Scientist: How does a nanobody grip a site where greasy side chains lie among charged ones, spread over helices and strands? The target is the cytotoxic translational repressor of a toxin-antitoxin stability system from Actinomycetota.

Target sequence: MPTFETTPRFDRDFKKLTAEDRARFLKVVWDQFIPDLAAGRFRPGLRVKRVQGAPGVYEMTWAPDGRATWQYGPEQQPGTPHVIWRRVGTHAIFDPGPP

Starting nanobody: EVQLVESGGGVVQPGGSLRLSCAASGFTFSKNAMYWYRQAAGIERELIASIFSDGIAFYVKSVKGRFTISRDNSENTMYLQMNSLRAEDTGLYYCAKRDGGNEFLDFLALGPPDYWGQGTLVTVSS

The predicted pose of the binder on its target:
């Protein structure tokens, strides 16, 4: 199972989510993101892609206007991805950013 | 000292219901996510439900729609309402907590929780 950490900015973003959006994001992370990350590929519905202008940063989609970004960090267990969550919110996390 | 004490287990027929309780002390209950695990004979403890400090709940597929986790922060108590019980639900049921400072990371954490109750036995048998 993958390992995770968050940035201080992600923690602030997460607390600003409404209860409904927080539950929706958590469900997508649990049901889709984690299984796909562990399997080594992401389903199309997550719309995973690199963030232009932010080397090493990736984005995913958890709602029509719901976005989150992460980067990979040093593996905490050999052969297991380590993800550092950076932002969560609407597409506004890209502008003004940083993502 | 952190203490978690489960109660409410018993013997029920298939299709029956039980309500488990977890009385918590020794920490700020209202600021901590809480978890229910179960252990069937010959199997490792498995997570079955999680609840954030604000009451948002998550379930594994095998119990979703049948079990409801809830909490009463004024009573420092977590509950598990179990409906439509099946023979495969037989096992020891544990409440648990993690010692992390971040509910999101605790929700995603690998490995066992830091604190466990003693467990309460649920037997589903005709």
């Amino acid at each position: 199972m993958p390992t995770f950490e968050t940035t201080p900015r992600f923690d602030r973003d997460f607390k600003k989510l409404t209860a409904e959006d927080r539950a929706r994001f958590l469900k997508v992370v649990w049901d889709q993101f984690i299984p796909d990350l562990a399997a080594g590929r992401f389903r199309p519905g997550l719309r995973v892609k690199r963030v232009q202008g932010a080397p090493g940063v990736y984005e995913m989609t958890w709602a029509p206007d719901g976005r989150a970004t992460w980067q990979y960090g040093p593996e905490q267990q050999p052969g297991t991805p380590h993800v550092i969550w950076r932002r969560v919110g609407t597409h506004a996390i890209f502008d003004p950013g940083p993502p | 000292e952190v203490q978690l004490v489960e109660s409410g287990g018993g013997v029920v027929q298939p299709g029956g219901s039980l309500r488990l309780s977890c009385a918590a002390s020794g920490f700020t209950f209202s600021k901590n996510a809480m978890y229910w695990y179960r252990q069937a004979a010959g199997i490792e403890r498995e997570l079955i439900a999680s609840i954030f400090s604000d009451g948002i709940a998550f379930y594994v597929k095998s119990v979703k729609g049948r079990f409801t986790i809830s909490r009463d922060n004024s009573e420092n108590t977590m509950y598990l309402q179990m409906n439509s019980l099946r023979a495969e639900d037989t096992g020891l049921y544990y409440c648990a907590k993690r010692d992390g400072g971040n509910e999101f990371l605790d929700f995603l954490a690998l490995g066992p929780p830091d604190y466990w109750g003693q467990g309460t036995l649920v037997t589903v048998s005709s």

Colleague: It has to cover the hydrophobic surface without burying unpaired charges. All structures and binding changes here come from a prediction model, not from lab measurements. Numbering is sequential along each chain, with no antibody scheme, and every swap is on the binder.

Scientist: What does L105R do in CDR3?

Colleague: It comes out behind the start in the prediction. The leucine lies against target F4, E5 and T6, and a charged side chain may suit that strand less well. The variant cannot be placed reliably, so its contacts are unknown.

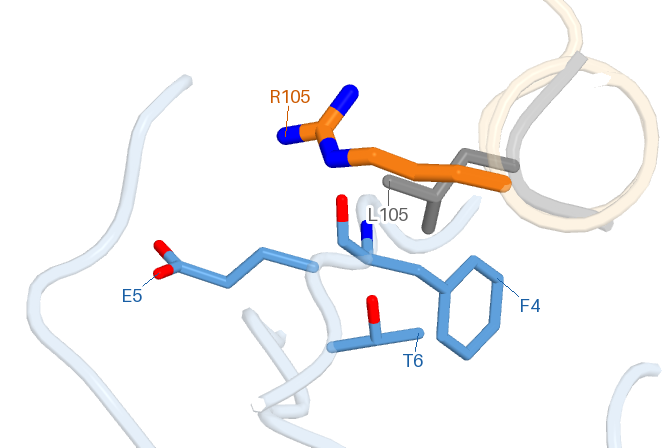
L105R laid onto the earlier pose, with the old side chain gray, the new one orange and target F4, E5 and T6 blue. Dashes in these pictures mark polar contacts in a single prediction; the text counts only contacts that most of the models share.

Scientist: And L110Q, further along that loop?

Colleague: That comes out ahead in the prediction and becomes the running best. Glutamine touches target M1 as leucine does, while binder L108 loses target V29. These contacts don't explain the gain, though a polar group may suit a spot near the target's terminus.

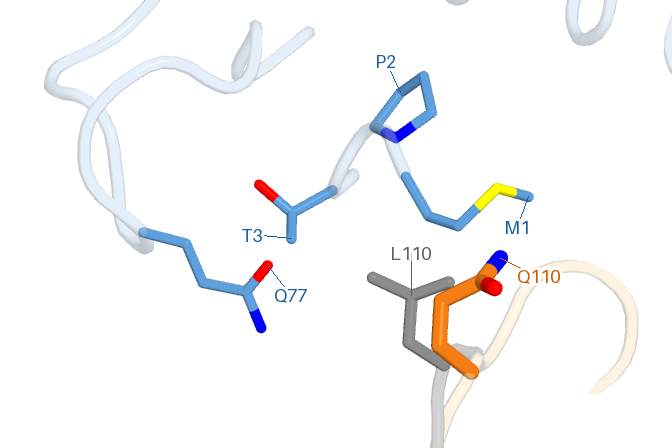
L110Q with target M1, P2, T3 and Q77.

Scientist: With Q110 kept, what about L105K?

Colleague: It falls far behind in the prediction. Leucine's contacts with target F4, E5 and T6 disappear, and lysine finds no lasting partner, perhaps because its charged tip prefers water.

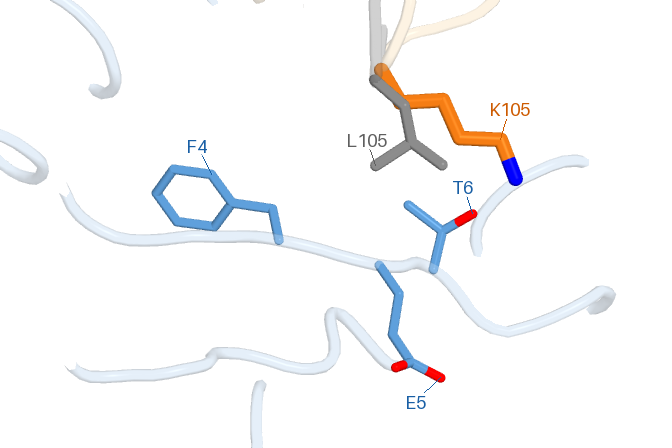
L105K beside target F4, E5 and T6.

Scientist: How does D54N+F58I fare in CDR2?

Colleague: The prediction puts it far behind, with no dependable placement. In the running best, D54 forms a salt bridge with target R22, and F58 rests on target L26 and K27. Losing the charge, the ring or both could be responsible.

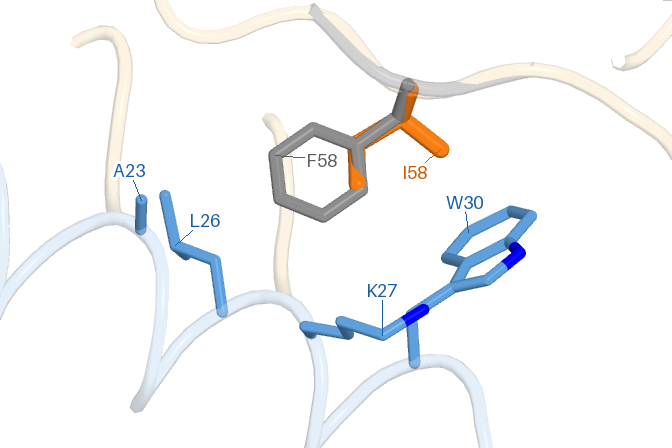
F58I laid onto the earlier pose, with target A23, L26, K27 and W30.

Scientist: What about L105R, now alongside Q110?

Colleague: It comes out behind in the prediction. Arginine hydrogen-bonds to target T6 and forms a salt bridge with target D11, while binder Q110 gains target T3. But leucine's contacts with target F4 and E5 are gone, and the polar links apparently don't repay that loss.

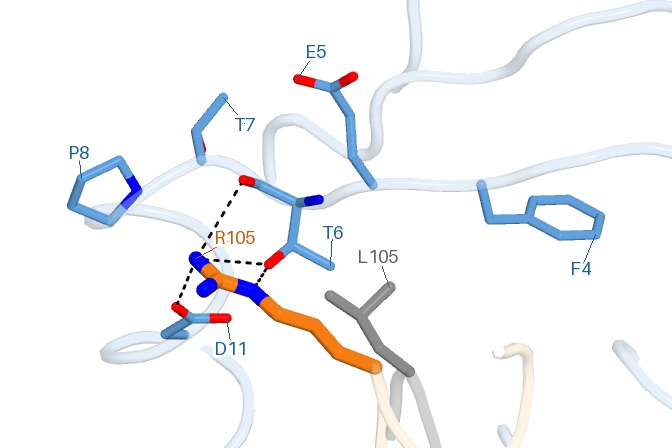
L105R with target F4, E5, T6, T7, P8 and D11.

Scientist: And F58N+Q110L?

Colleague: Far behind in the prediction. The small, polar N58 gives up the ring's hold on target L26 and K27, while L110 still meets target M1. Binder F107 loses target W30, although F52 gains target F14 and L108 regains target V29. Q110L undoes an earlier gain, so F58N may not bear the whole cost.

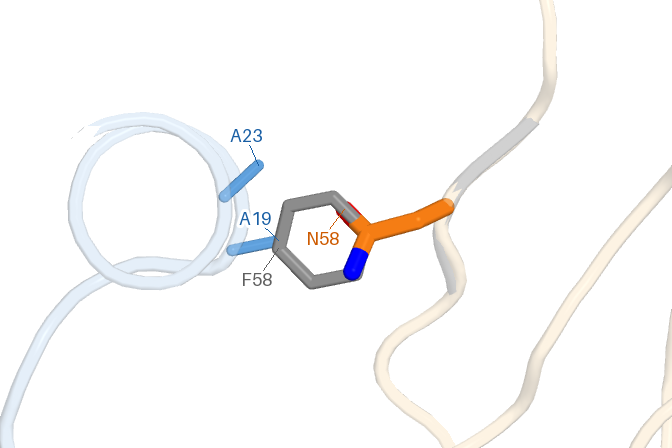
F58N, with the old binder laid onto the new pose, near target A19 and A23.

Scientist: What happens with L108I+A109Q in CDR3?

Colleague: This variant comes out ahead in the prediction, and both swaps join the running best. I108 keeps target F4 and adds I34, so its branching may fit that hydrophobic patch better. Position 109 has no stable contact before or after. Binder L47 and F52 gain target W30 and F14 respectively, while F58 loses target L26. Neither swap can take sole credit.

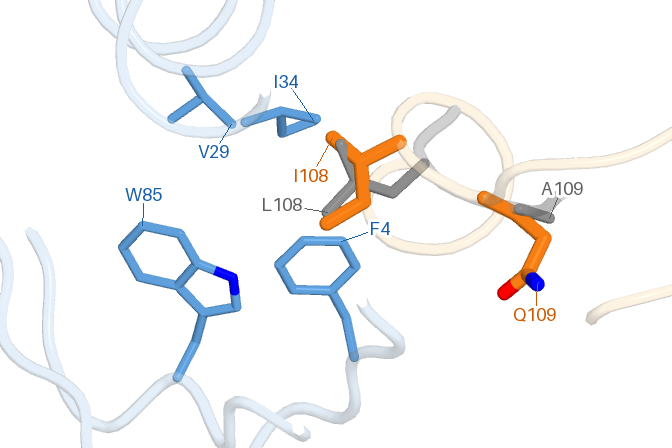
L108I+A109Q with target F4, V29, I34 and W85.

Scientist: How about F52E+F104L, spanning CDR2 and CDR3?

Colleague: It lands far behind in the prediction, and its pose is uncertain. F52 normally touches target F14 and L26, while F104 nestles among target T6, F10, F14, F25, L26 and W85. A carboxylate plausibly suits this oily region poorly, and leucine may underfill it.

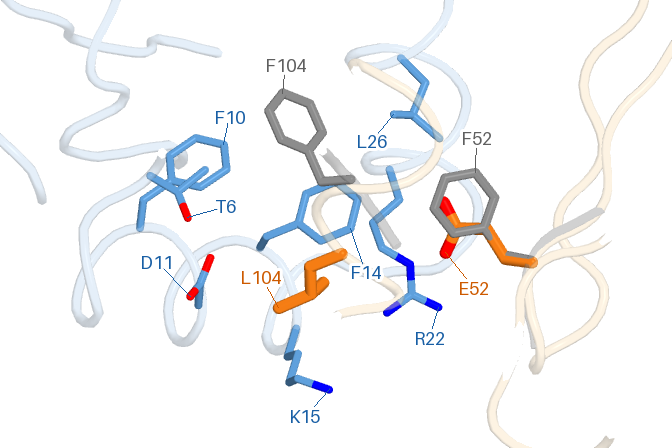
F52E+F104L laid onto the earlier pose, with target residues including F10, F14 and L26.

Scientist: And F52Y+F107Y, adding a hydroxyl to each ring?

Colleague: That is far behind in the prediction. Y52 keeps target L26 but loses F14, while Y107 retains target L26 and W30. Binder L47 and F58 both lose target W30, though F58 regains target L26. The hydroxyls may be costly to bury here.

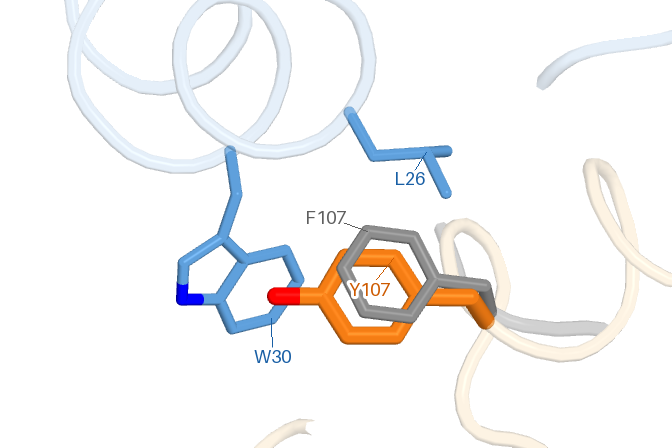
F107Y with target L26 and W30.

Scientist: What does F52L+F104Y give?

Colleague: A variant far behind in the prediction, too uncertainly placed to read new contacts. Leucine removes the ring beside target F14 and L26, and tyrosine may crowd the largely aromatic pocket that holds binder F104. The effects can't be separated.

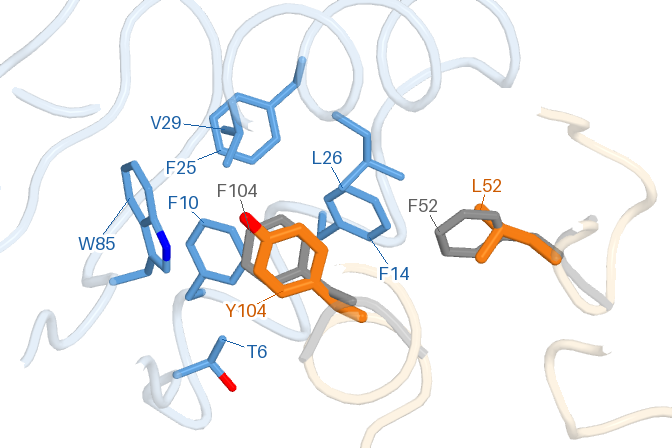
F52L+F104Y with target residues including F10, F14, F25 and W85.

Scientist: And F52V alone?

Colleague: In the prediction it comes out far behind. Valine loses target F14 and only grazes L26, although binder F58 picks up that leucine. This isolates position 52 and suggests that being hydrophobic is not enough: the side chain also needs reach.

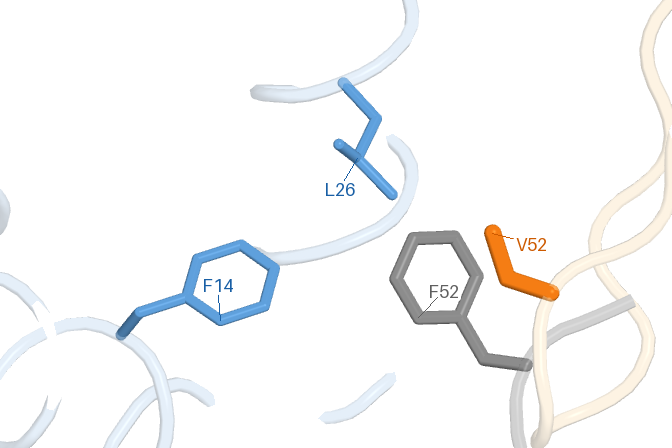
F52V with target F14 and L26.

Scientist: What about I56V+A57L in CDR2?

Colleague: The pair moves ahead in the prediction and is carried into the running best. I56 touches only target A19 at this stage, whereas V56 meets A19, R22 and A23. L57 brushes target A23, where alanine has no lasting contact. The loop may settle better against this helix, through either swap or both.

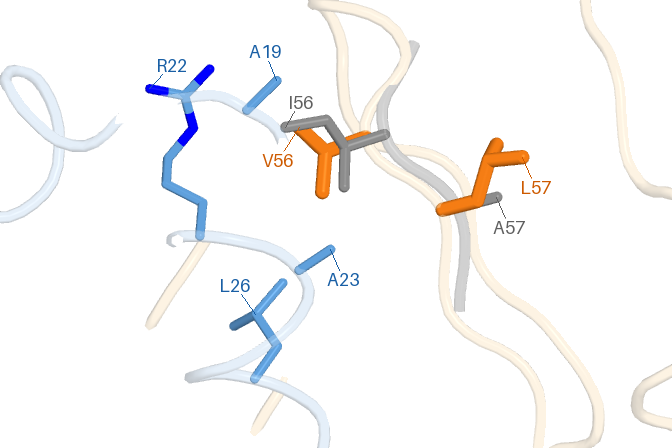
I56V+A57L with target A19, R22, A23 and L26.

Scientist: How does F58Y+N102L do?

Colleague: It drops far behind in the prediction. Y58 keeps target W30 but loses K27. In CDR3, N102 hydrogen-bonds to target T6 and D11, which leucine's side chain cannot do, and L102 merely skims target F14. Binder F107 and I108 also lose target W30 and I34 respectively. Either swap could contribute.

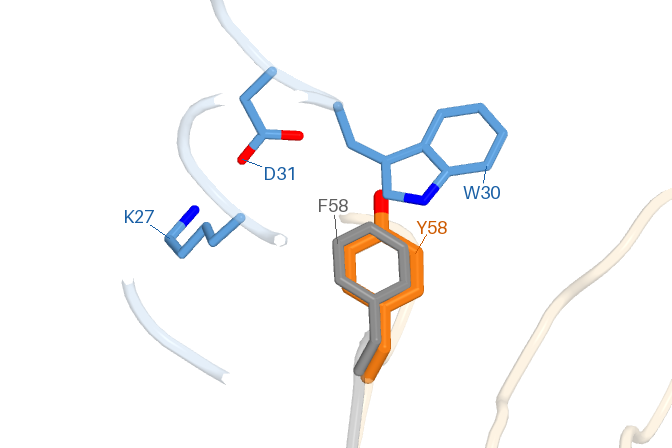
F58Y with target K27, W30 and D31.

Scientist: And F52W+F104M?

Colleague: The prediction leaves it far behind. W52 retains target F14 and L26, but M104 holds only target F10, F14 and F25, losing T6, L26 and W85. Binder V56 loses target A19, and I108 loses target I34. Q109 gains hydrogen bonds to the target backbone at P2 and F4, and Q110 reaches target W30, yet these seem not to offset the lost packing.

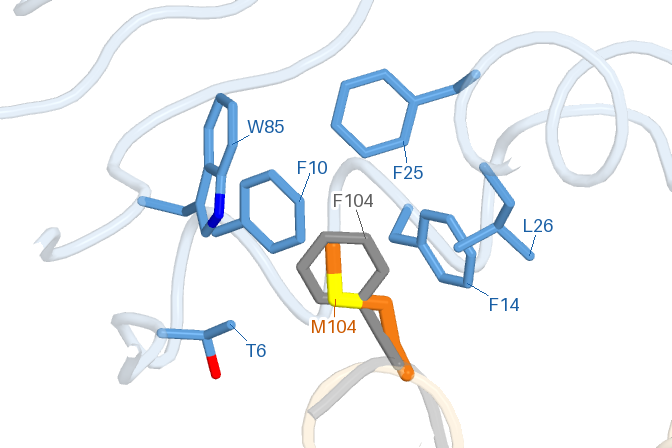
F104M with target T6, F10, F14, F25, L26 and W85.

Scientist: What about L105V+I108L?

Colleague: It comes out about level in the prediction, so the running best stands. V105 keeps target E5 but loses F4 and T6, while L108 adds target V29 to F4 and I34. One change may balance the other, or both may be mild.

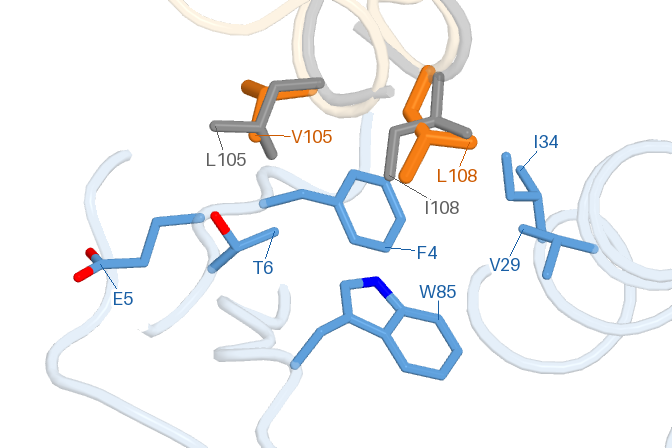
L105V+I108L with target F4, E5, T6, V29, I34 and W85.

Scientist: And F58M by itself?

Colleague: That falls behind in the prediction. Phenylalanine lies against target K27 and W30, whereas methionine meets A23, L26 and K27. Binder F52 also loses target F14. A flexible chain seems an imperfect substitute for a ring beside the target's tryptophan.

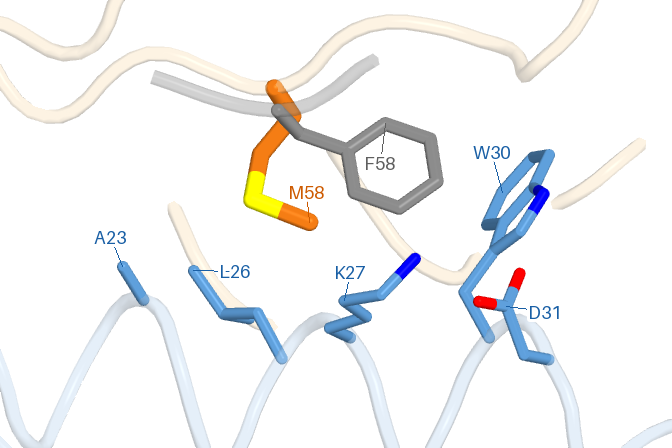
F58M with target A23, L26, K27, W30 and D31.

Scientist: What comes of V56S+L105R?

Colleague: It ends up far behind in the prediction, without a trustworthy pose. Polar groups replace hydrophobic ones against both the target helix at A19, R22 and A23 and the strand at F4, E5 and T6. L105R is unfavorable alone in earlier designs, but serine's share is unknown.

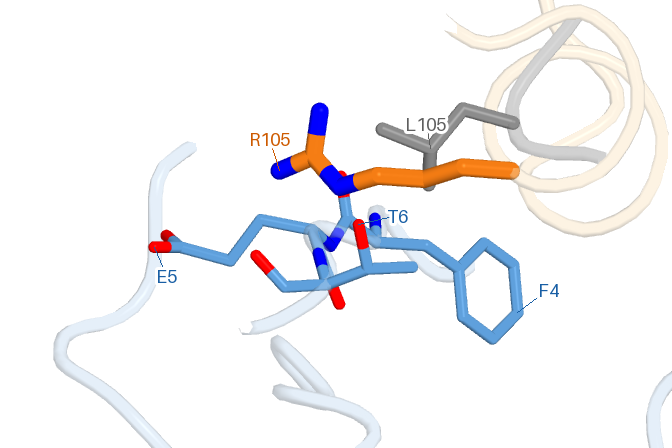
L105R laid onto the earlier pose, with target F4, E5 and T6.

Scientist: How about F107Y alone?

Colleague: It comes out far behind in the prediction. The ring keeps target L26 but leaves W30 for F14 and R22. Binder F52 loses target F14 and L26, and V56 loses target A19. The hydroxyl may push the ring into space that F52 needs.

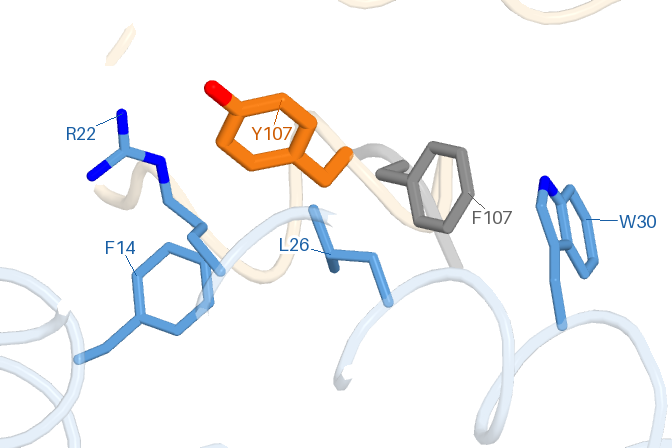
F107Y with target F14, R22, L26 and W30.

Scientist: And V56I+I108L, restoring two starting residues?

Colleague: The prediction places it far behind. I56 keeps target A19 and R22 but loses A23, L108 keeps target F4 but loses I34, and binder F52 loses target F14. Since I108L is tolerated alongside L105V, the cost may lie with V56I or with the combination.

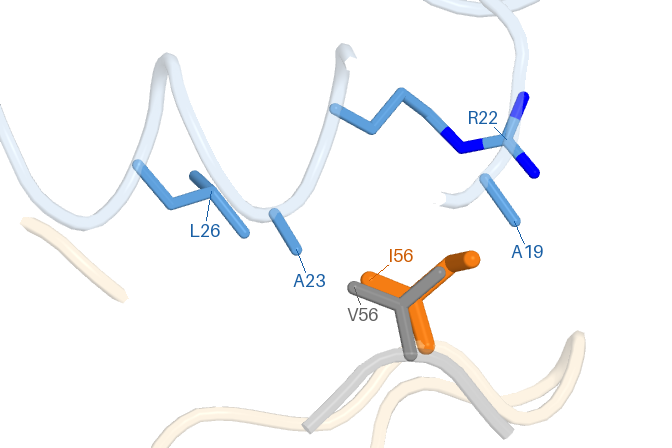
V56I with target A19, R22, A23 and L26.

Scientist: Which design is best overall?

Colleague: The one carrying I56V+A57L+L108I+A109Q+L110Q. It comes out far ahead of the start in the prediction, with a confidently modelled interface.

Its sequence: EVQLVESGGGVVQPGGSLRLSCAASGFTFSKNAMYWYRQAAGIERELIASIFSDGVLFYVKSVKGRFTISRDNSENTMYLQMNSLRAEDTGLYYCAKRDGGNEFLDFIQQGPPDYWGQGTLVTVSS

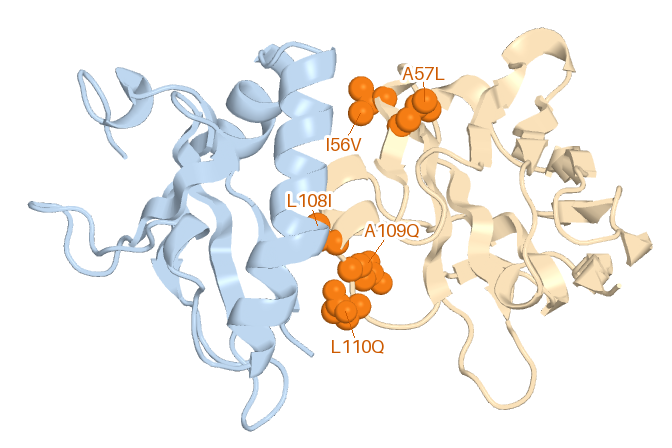
The final complex, with the target pale blue, the binder pale orange and side chains that differ from the start as orange spheres.

Scientist: So what does this target want from a binder?

Colleague: The predictions favor phenylalanines at binder positions 52, 58, 104 and 107, covering the hydrophobic surface around target F14, L26 and W30. Single swaps support 52, 58 and 107, while the case for 104 rests on its pocket and on paired swaps. Around them, they favor aliphatic side chains: L105 on the target strand, I108 by target F4 and I34, and V56 with L57 along the helix. At 110, glutamine is preferred to leucine.

The favored design also keeps D54 paired with target R22 and N102 bonded to target T6 and D11, though neither is tested alone. The predictions argue against a positive charge at 105, a hydroxyl at 107, and giving up the rings at 52 or 58. They also suggest that new polar bonds here are poor compensation for lost hydrophobic fit.